Antibody substitutions against a GWxTD domain-containing protein

The binder, an antibody Fv, covers a surface built mostly of strands and loops on the GWxTD domain-containing protein of Candidatus Chrysopegis kryptomonas. Acidic side chains lie there alongside aromatic and aliphatic ones.

Target sequence: MYSKLKGVDAKRRFLGLFWAKRGGVEFRRKYLDRVQQANEKFTTRFAPGWKTDRGRVYIIYGPPDDVERYPYTENMKPYEIWHYYNLQGGVIFVFGDRTGFGSYELLHSTLVGEVKNQDWMYLLMQR

Starting heavy and light chains: VH: EVQLVESGGGLVQPGGSLRLSCAASGYTFILYSIHWVRQAPGKGLEWIGGIHPQLDFTIFSPKFKGRFTISADTSKNTAYLQMNSLRAEDTAVYYCARRGLGGSLAYWGQGTLVTVSS VL: DIQMTQSPSSLSASVGDRVTITCRASSSNIDILVHWYQQKPGKAPKLLIYSTSSLQSGVPSRFSGSRSGTDFTLTISSLQPEDFATYYCQQQNQDITFGQGTKVEIK

Structure prediction before any mutation:
């Protein structure tokens, strides 16, 4: 489990330092705006949106360029695919609601330094 | 300019096989899923399945699972629909379409006609 | 597994008319998004509206989409000669499902 999250933590710290170096006031405003939006969009009854995996990705990388939603399938739990067309030449994040309680987890990404699990669909399959 | 060109359609006997190609250009191929949709003469649109090249997986309508397969060759910017055990009811124009915003199908090829007849 | 029931199956209208086409989803799930397509004979479908209400680039503003409960609506505010076509709604789950189509004919 630690290895799957290792790249996310490192990238989060790097982006935090990057924003601080570019100007504290502009970084603070942009960060606070994204935290507000994450809380509005991703808050669950278990956690505020900024503490969720979708919230963290949203805050670090900004709003996705496009979202594919798969909320109801007979064979799989709900999931979303987030597209960033200009990040590293185009990347995807896959979030799944493995518990069924609206708590979407980051299962896979094509972004260098993020969690990789090419078998992410097996984590979402229902029996 | 995004362009999709289907090819490989034609006349085939019942029980036969046929492979359709969807040649894509004008965009970065791996960033967008490609889907196959067919339309029988005088009928509505019917989704067959799609491939997400960047995620390296396919999804299918349950109706077609097992008889049809979808693949892609990223070196040729081409998606394929392999159709096996063809029946008369598979006679249709076959389109490929590239995903757009919100999971829509924003760009379509011209279609290729498959006729399954004795 | 969401069925889309499209109505009417056909309609006749005159240039300048307001035309409304409805797709009803079999589930009340608020996360369902619907896309709308226009198709003319011998041509591929053309995307008009994505994500229920967003206008696709290059599509005239007389086209609009909306939702009320399980009913998704495509509206053409003032029908033009080039708008006589068949219209399809489409939802996306893992299974993409199209409505049966609505043929809009000249009166």
């Amino acid at each position: 489990m630690y290895s799957k999250l290792k790249g996310v933590d490192a990238k989060r710290r790097f982006l935090g330092l990057f924003w601080a170096k570019r100007g504290g006031v502009e970084f603070r405003r942009k960060y606070l705006d994204r935290v507000q939006q994450a809380n509005e969009k991703f808050t669950t009854r278990f956690a505020p949106g900024w503490k969720t995996d979708r919230g963290r990705v949203y805050i670090i990388y900004g709003p996705p360029d496009d979202v594919e939603r798969y909320p109801y399938t007979e064979n799989m739990k709900p999931y979303e695919i987030w597209h960033y067309y200009n990040l590293q030449g185009g990347v995807i994040f896959v979030f799944g609601d493995r518990t069924g309680f609206g708590s979407y987890e980051l299962l896979h990404s094509t972004l260098v330094g993020e969690v990789k699990n090419q078998d992410w669909m097996y984590l979402l399959m229902q029996r | 300019e995004v362009q999709l060109v289907e090819s490989g359609g034609g006349l085939v006997q019942p029980g036969g096989s046929l492979r359709l190609s969807c040649a894509a250009s004008g965009y970065t191929f791996i960033l967008y899923s490609i889907h196959w949709v067919r339309q029988a003469p005088g009928k509505g649109l019917e989704w067959i399945g799609g491939i997400h090249p960047q995620l390296d997986f396919t999804i299918f309508s349950p109706k077609f699972k097992g008889r049809f397969t979808i693949s892609a060759d990223t070196s040729k910017n081409t998606a394929y629909l392999q159709m096996n055990s063809l029946r008369a009811e598979d006679t249709a124009v076959y389109y490929c379409a590239r995903r757009g915003l919100g999971g829509s199908l924003a760009y379509w090829g011209q279609g290729t006609l498959v006729t399954v007849s004795s | 597994d969401i069925q889309m029931t499209q109505s009417p199956s056909s309609l006749s209208a005159s240039v300048g008319d307001r035309v409304t086409i409805t797709c009803r989803a079999s589930s009340s799930n608020i996360d369902i998004l619907v896309h709308w397509y226009q198709q003319k004979p011998g041509k591929a479908p053309k995307l008009l509206i994505y994500s229920t209400s967003s206008l696709q680039s290059g599509v005239p503003s007389r086209f609009s989409g909306s939702r009320s409960g399980t009913d998704f609506t495509l509206t053409i505010s003032s029908l033009q000669p080039e708008d006589f076509a068949t219209y399809y709604c489409q939802q996306q789950n893992q299974d993409i499902t199209f409505g049966q189509g609505t043929k809009v004919e000249i009166k």

Every structure and outcome here is computed, not measured. Numbering runs sequentially along each chain, and binder residues are marked heavy or light. Each variant is compared with the parent, the best design so far.

1. Q: With heavy Leu31 to Lys and heavy Leu55 to Ile, is binding tightened or loosened? A: Greatly loosened, by prediction. In the parent, these leucines rest on target Gly90 and Ile92 respectively. The variant cannot be placed reliably, so the cost could come from the added charge, the altered branching or both.

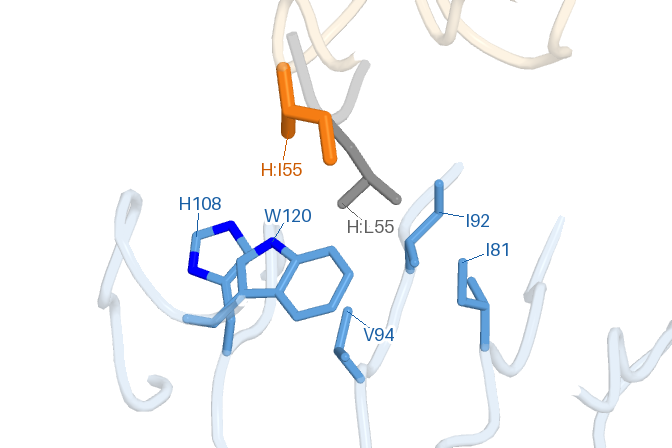
Heavy Leu55 to Ile, laid onto the parent's pose, with the old side chain gray, the new one orange and target residues, including Ile81, Ile92 and Val94, blue. Throughout, dashed lines are the polar contacts of just the one model drawn; a bond that most other predictions lack is treated as absent in the text.

2. Q: Does the variant with heavy Tyr32 to Phe and heavy Phe57 to Ile outperform the parent? A: No, predicted binding is on par, and the parent stays. Heavy Phe32 still meets target Tyr85, and heavy Ile57 still meets target Trp120 and Met121. Neither the lost hydroxyl nor the lost ring seems essential.

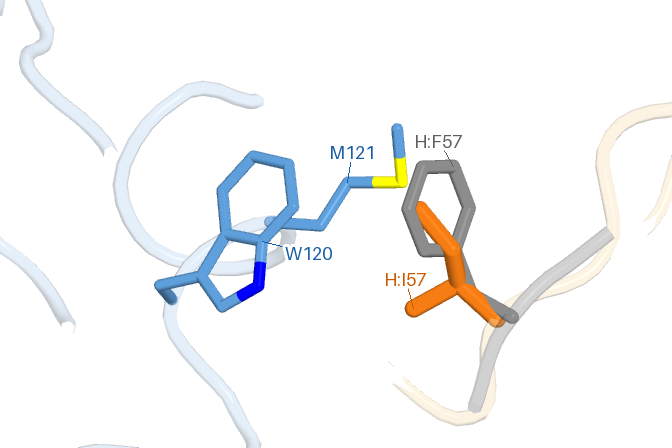
Heavy Phe57 to Ile beside target Trp120 and Met121.

3. Q: Which binds more strongly, the parent or the variant with light Asn93 to Thr and light Gln94 to Gly? A: The variant is predicted stronger and becomes the parent. Light Thr93 keeps contact with target Tyr72, now hydrogen-bonding backbone to backbone, and adds target Pro71. Light Gly94 gives up packing against target Tyr70, Thr73, Met76 and Tyr79, but may let the loop settle better. Elsewhere, heavy His52 bonds to target Glu68, and light Asp1 escapes the like charge of target Glu74.

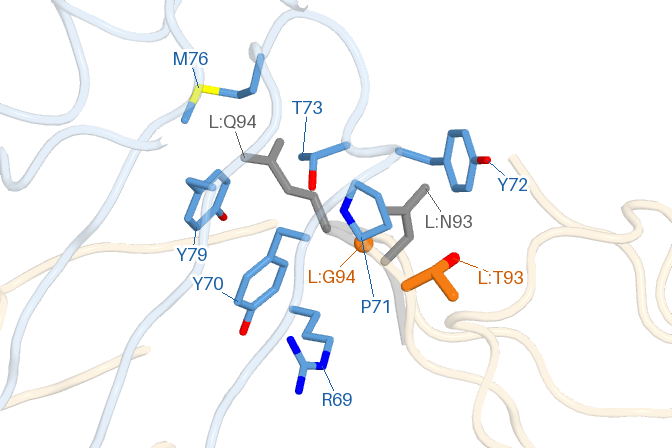
Light Asn93 to Thr and Gln94 to Gly along target Arg69 through Thr73.

4. Q: Would one anticipate weaker binding with heavy Leu31 to Val, Tyr32 to Asp and Gly103 to Ala? A: Yes, far weaker binding is expected. No dependable pose emerges. Aspartate is probably a poor replacement for a ring lying against target Tyr85, though the other substitutions may contribute.

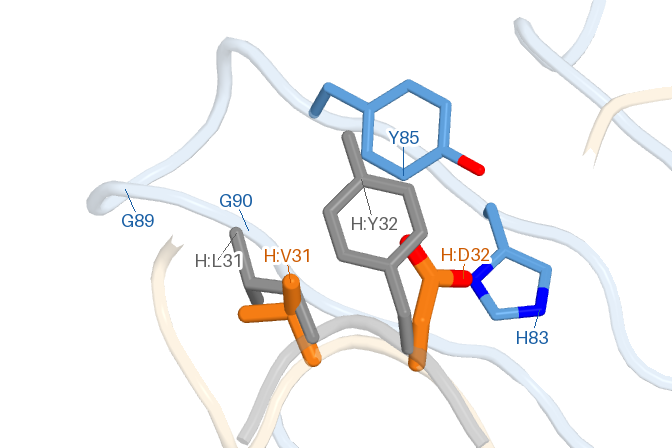
Heavy Leu31 to Val and Tyr32 to Asp near target Tyr85 and Gly90.

5. Q: Where does the variant with heavy Gly100 to Asp and light Gly94 to Glu land? A: Far below the parent in predicted binding. Its placement is uncertain. The parent's heavy Gly100 grazes target Asp66, so an acid there may be repelled, while light Glu94 may fit poorly near target Tyr70.

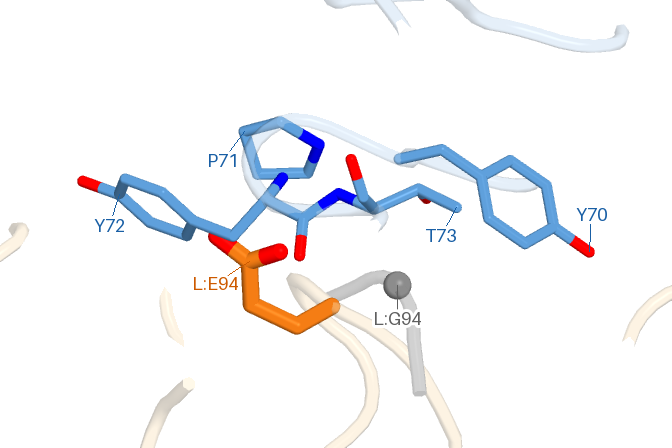
Light Gly94 to Glu, laid onto the parent's pose, beside target Tyr70 through Thr73.

6. Q: What do heavy Ile59 to Leu and heavy Arg99 to Tyr do to the interaction? A: They loosen it sharply in the prediction. The parent's heavy Arg99 forms salt bridges with target Asp66 and Glu68, whereas heavy Ile59 only brushes the surface. Losing the positive charge is the likelier cause, though there is no trustworthy pose to check.

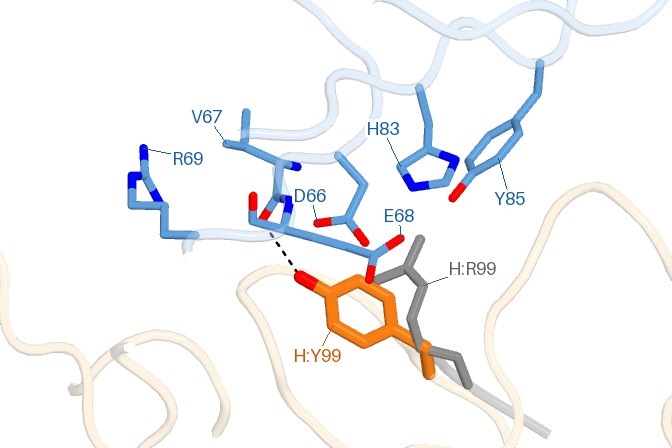
Heavy Arg99 to Tyr among target Asp66, Glu68, His83 and Tyr85.

7. Q: How does the variant with heavy Leu31 to Gln, Arg99 to Asn and Gly100 to Tyr rank against the parent? A: The parent is predicted to bind far more strongly. The variant finds no convincing orientation. Short, neutral asparagine cannot replace arginine's salt bridges, and tyrosine may crowd target Asp66, but these effects are not separated.

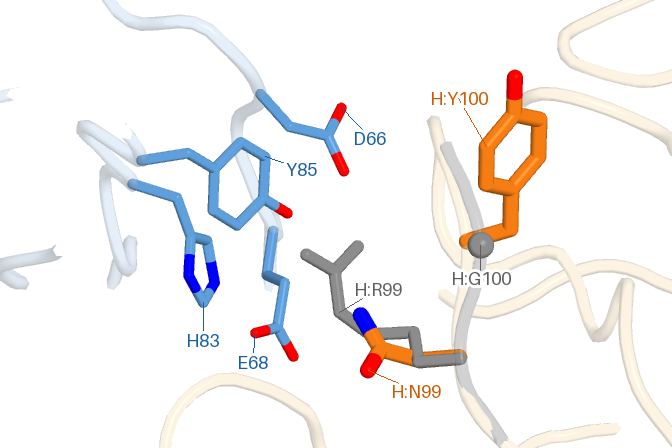
Heavy Arg99 to Asn and Gly100 to Tyr, laid onto the parent's pose, near target Asp66 and Glu68.

8. Q: Does the variant with heavy Gly102 to Gln and light Thr93 to Gln outperform the parent? A: Yes, by prediction, and both substitutions carry forward. Heavy Gln102 retains glycine's backbone hydrogen bond to target Asp66 and adds side-chain bonds to target Asp66 and Arg69. Light Gln93 lets go of target Tyr72, but light Gly94 and heavy Arg99 gain bonds to the target backbone. The gains seem to outweigh the loss.

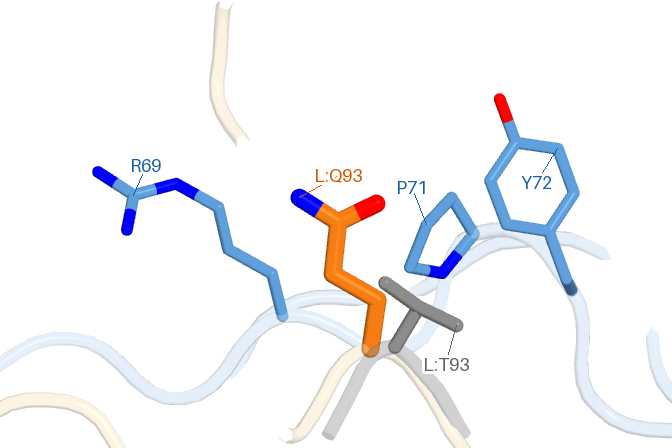
Light Thr93 to Gln beside target Arg69, Pro71 and Tyr72.

9. Q: With heavy Leu31 to Thr, Tyr32 to Phe and Leu55 to Ile, is binding tightened or loosened? A: Loosened, as modelled. Heavy Thr31 trades target Gly90 for Tyr85, which heavy Phe32 still touches. Heavy Ile55 keeps target Ile92 and reaches Trp120 but loses Ile81 and Val94, suggesting that leucine fits this hydrophobic patch better. Heavy Gln102 also loses a bond to target Asp66.

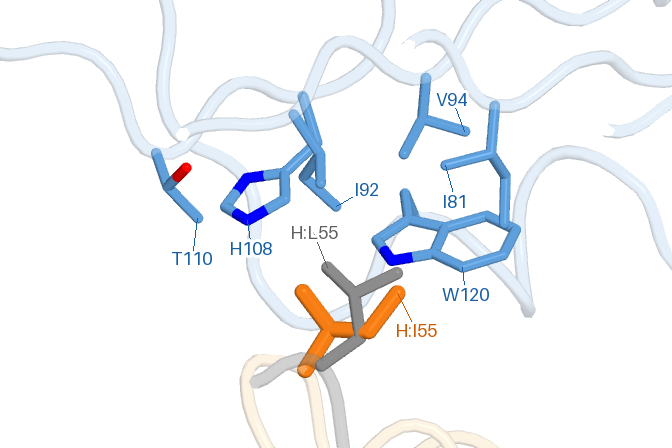
Heavy Leu55 to Ile among target Ile81, Ile92, Val94 and Trp120.

10. Q: Would one anticipate weaker binding with heavy His52 to Asn, heavy Pro53 to Leu and light Gln93 to Thr? A: No, better binding is expected, and this becomes the parent. Restored light Thr93 regains target Tyr72 and bonds to target Thr73, while heavy Arg99 engages target His83 and Tyr85. These gains may offset the bond to target Glu68 that is lost with heavy His52. Heavy Leu53 makes no lasting contact.

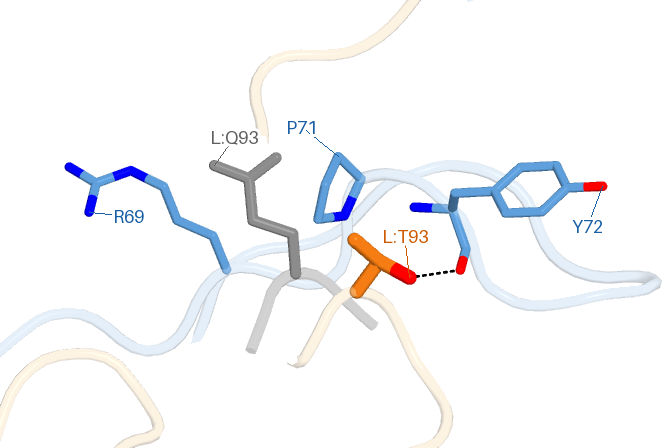
Light Gln93 to Thr beside target Arg69, Pro71 and Tyr72.

11. Q: Where does the variant with heavy Tyr32 to Lys and light Leu33 to Phe land? A: Far below the parent in computed binding. Heavy Lys32 still reaches target Tyr85, and light Phe33 now leans on target Arg69, but heavy Arg99 loses target His83 and Tyr85. A second positive charge nearby may unsettle that arginine.

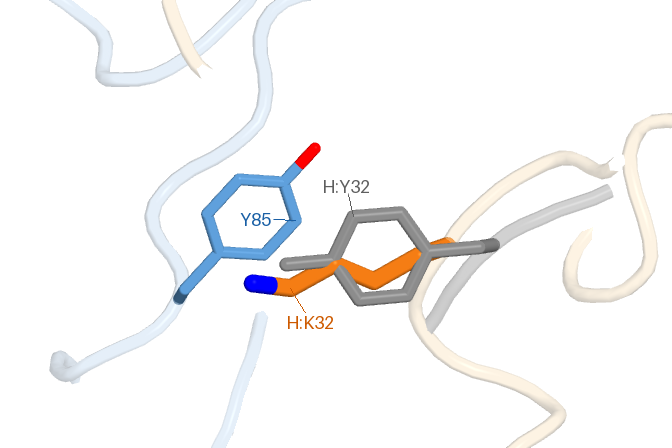
Heavy Tyr32 to Lys beside target Tyr85.

12. Q: What do heavy Phe57 to Ile, light Asn29 to Asp and light Ile32 to Leu do to the interaction? A: They are predicted to tighten it, and all carry forward. Heavy Ile57 stays on target Trp120, and neither light residue makes steady contact. The pose shifts: heavy Asn52 bonds to target Glu68 and heavy Ile59 meets target Tyr70, while heavy Arg99 exchanges its bonds with target Glu68 and His83 for one to the backbone of target Val67. The substituted residues' own contacts do not explain the gain.

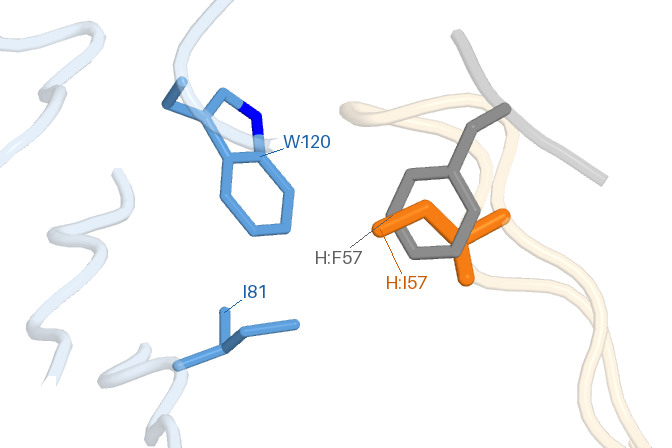
Heavy Phe57 to Ile near target Ile81 and Trp120.

13. Q: With heavy Asn52 to Asp and light Asp31 to Gly, is binding tightened or loosened? A: Much loosened, the prediction suggests. No reliable complex emerges. Heavy Asp52 would replace a hydrogen-bond partner of target Glu68 with a like charge, a plausible cause. Light Asp31 only skims target Lys41 in the parent, though that attraction may also matter.

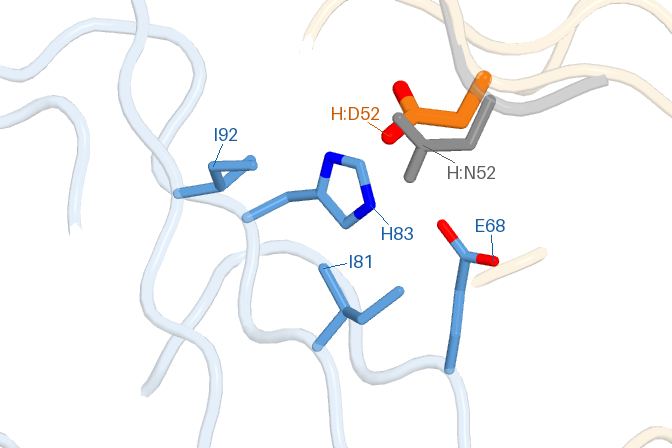
Heavy Asn52 to Asp, laid onto the parent's pose, near target Glu68, Ile81 and His83.

14. Q: Does the variant with heavy Leu31 to Met, heavy Ile59 to Val and light Asp31 to Gln outperform the parent? A: No, it is predicted to underperform by a wide margin. Heavy Met31 and Val59 keep their partners, target Gly90 and Tyr70, light Gln31 remains peripheral, and hydrogen bonds appear elsewhere. The contacts leave the drop unexplained.

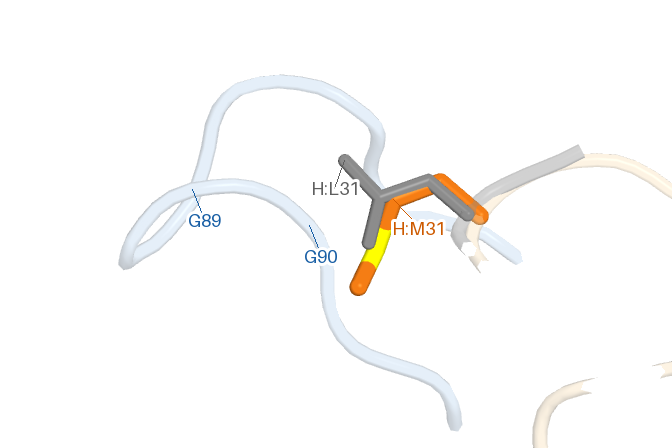
Heavy Leu31 to Met beside target Gly89 and Gly90.

15. Q: Which binds more strongly, the parent or the variant with heavy Gln54 to Val, heavy Ile59 to Tyr and light Gln92 to Arg? A: The parent, by a large predicted margin. Heavy Val54 and Tyr59 stay against target Ile92 and Tyr70. Light Arg92 gains a salt bridge to target Glu68, as does heavy Arg99, but heavy Asn52 loses its bond there, and contacts with target Asp65 and Val67 go. Two arginines may crowd one acid, although the contacts give no clear answer.

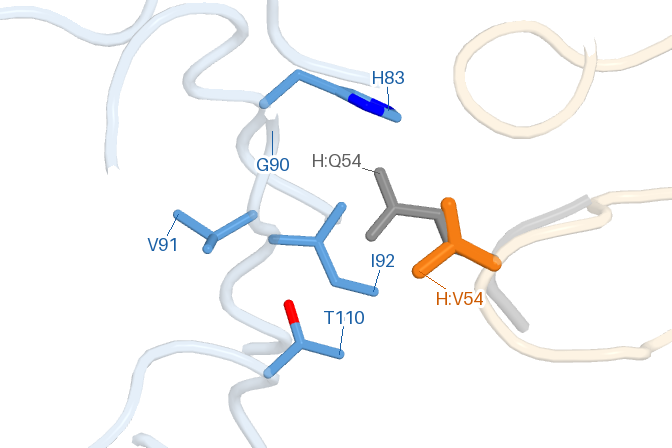
Heavy Gln54 to Val near target Gly90, Ile92 and Thr110.

The best design overall is variant 12, predicted to bind far better than the start, with a confidently modelled interface. Its new residues are heavy Asn52, Leu53, Ile57 and Gln102, and light Asp29, Leu32, Thr93 and Gly94.

Final heavy and light chains: VH: EVQLVESGGGLVQPGGSLRLSCAASGYTFILYSIHWVRQAPGKGLEWIGGINLQLDITIFSPKFKGRFTISADTSKNTAYLQMNSLRAEDTAVYYCARRGLQGSLAYWGQGTLVTVSS VL: DIQMTQSPSSLSASVGDRVTITCRASSSDIDLLVHWYQQKPGKAPKLLIYSTSSLQSGVPSRFSGSRSGTDFTLTISSLQPEDFATYYCQQQTGDITFGQGTKVEIK

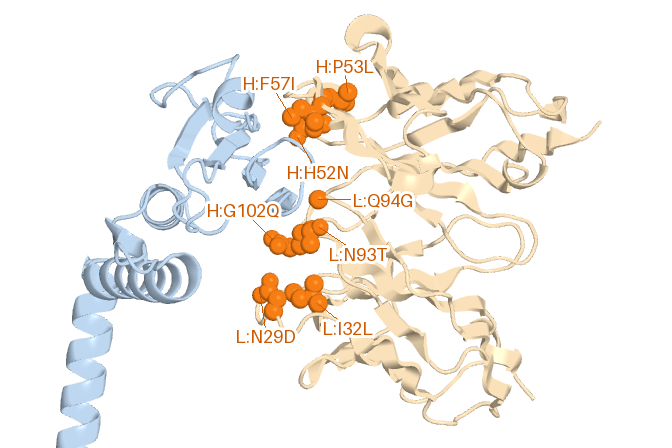
The final complex, with the target pale blue, the binder pale orange and side chains that differ from the start as orange spheres.

The predictions favor a positive charge and neutral hydrogen-bonding groups along the target's acidic strand: heavy Arg99 at target Asp66, heavy Asn52 at target Glu68, and heavy Gln102 at the backbone of target Pro64 and Asp65. They also favor hydrophobic packing, with heavy Leu55 on target Ile81, Ile92 and Val94, heavy Ile57 or Phe57 on target Trp120, heavy Leu31 on target Gly90, and an aromatic ring at heavy position 32 on target Tyr85. Compact light Thr93 and Gly94 suit the neighboring stretch, where the glycine pairs with the backbone of target Arg69.

Because substitutions come in groups, these preferences are inferences. The predictions argue against replacing heavy Arg99, putting either charge at heavy position 32, placing acids beside target Asp66 or Glu68, and assuming that an extra salt bridge will help.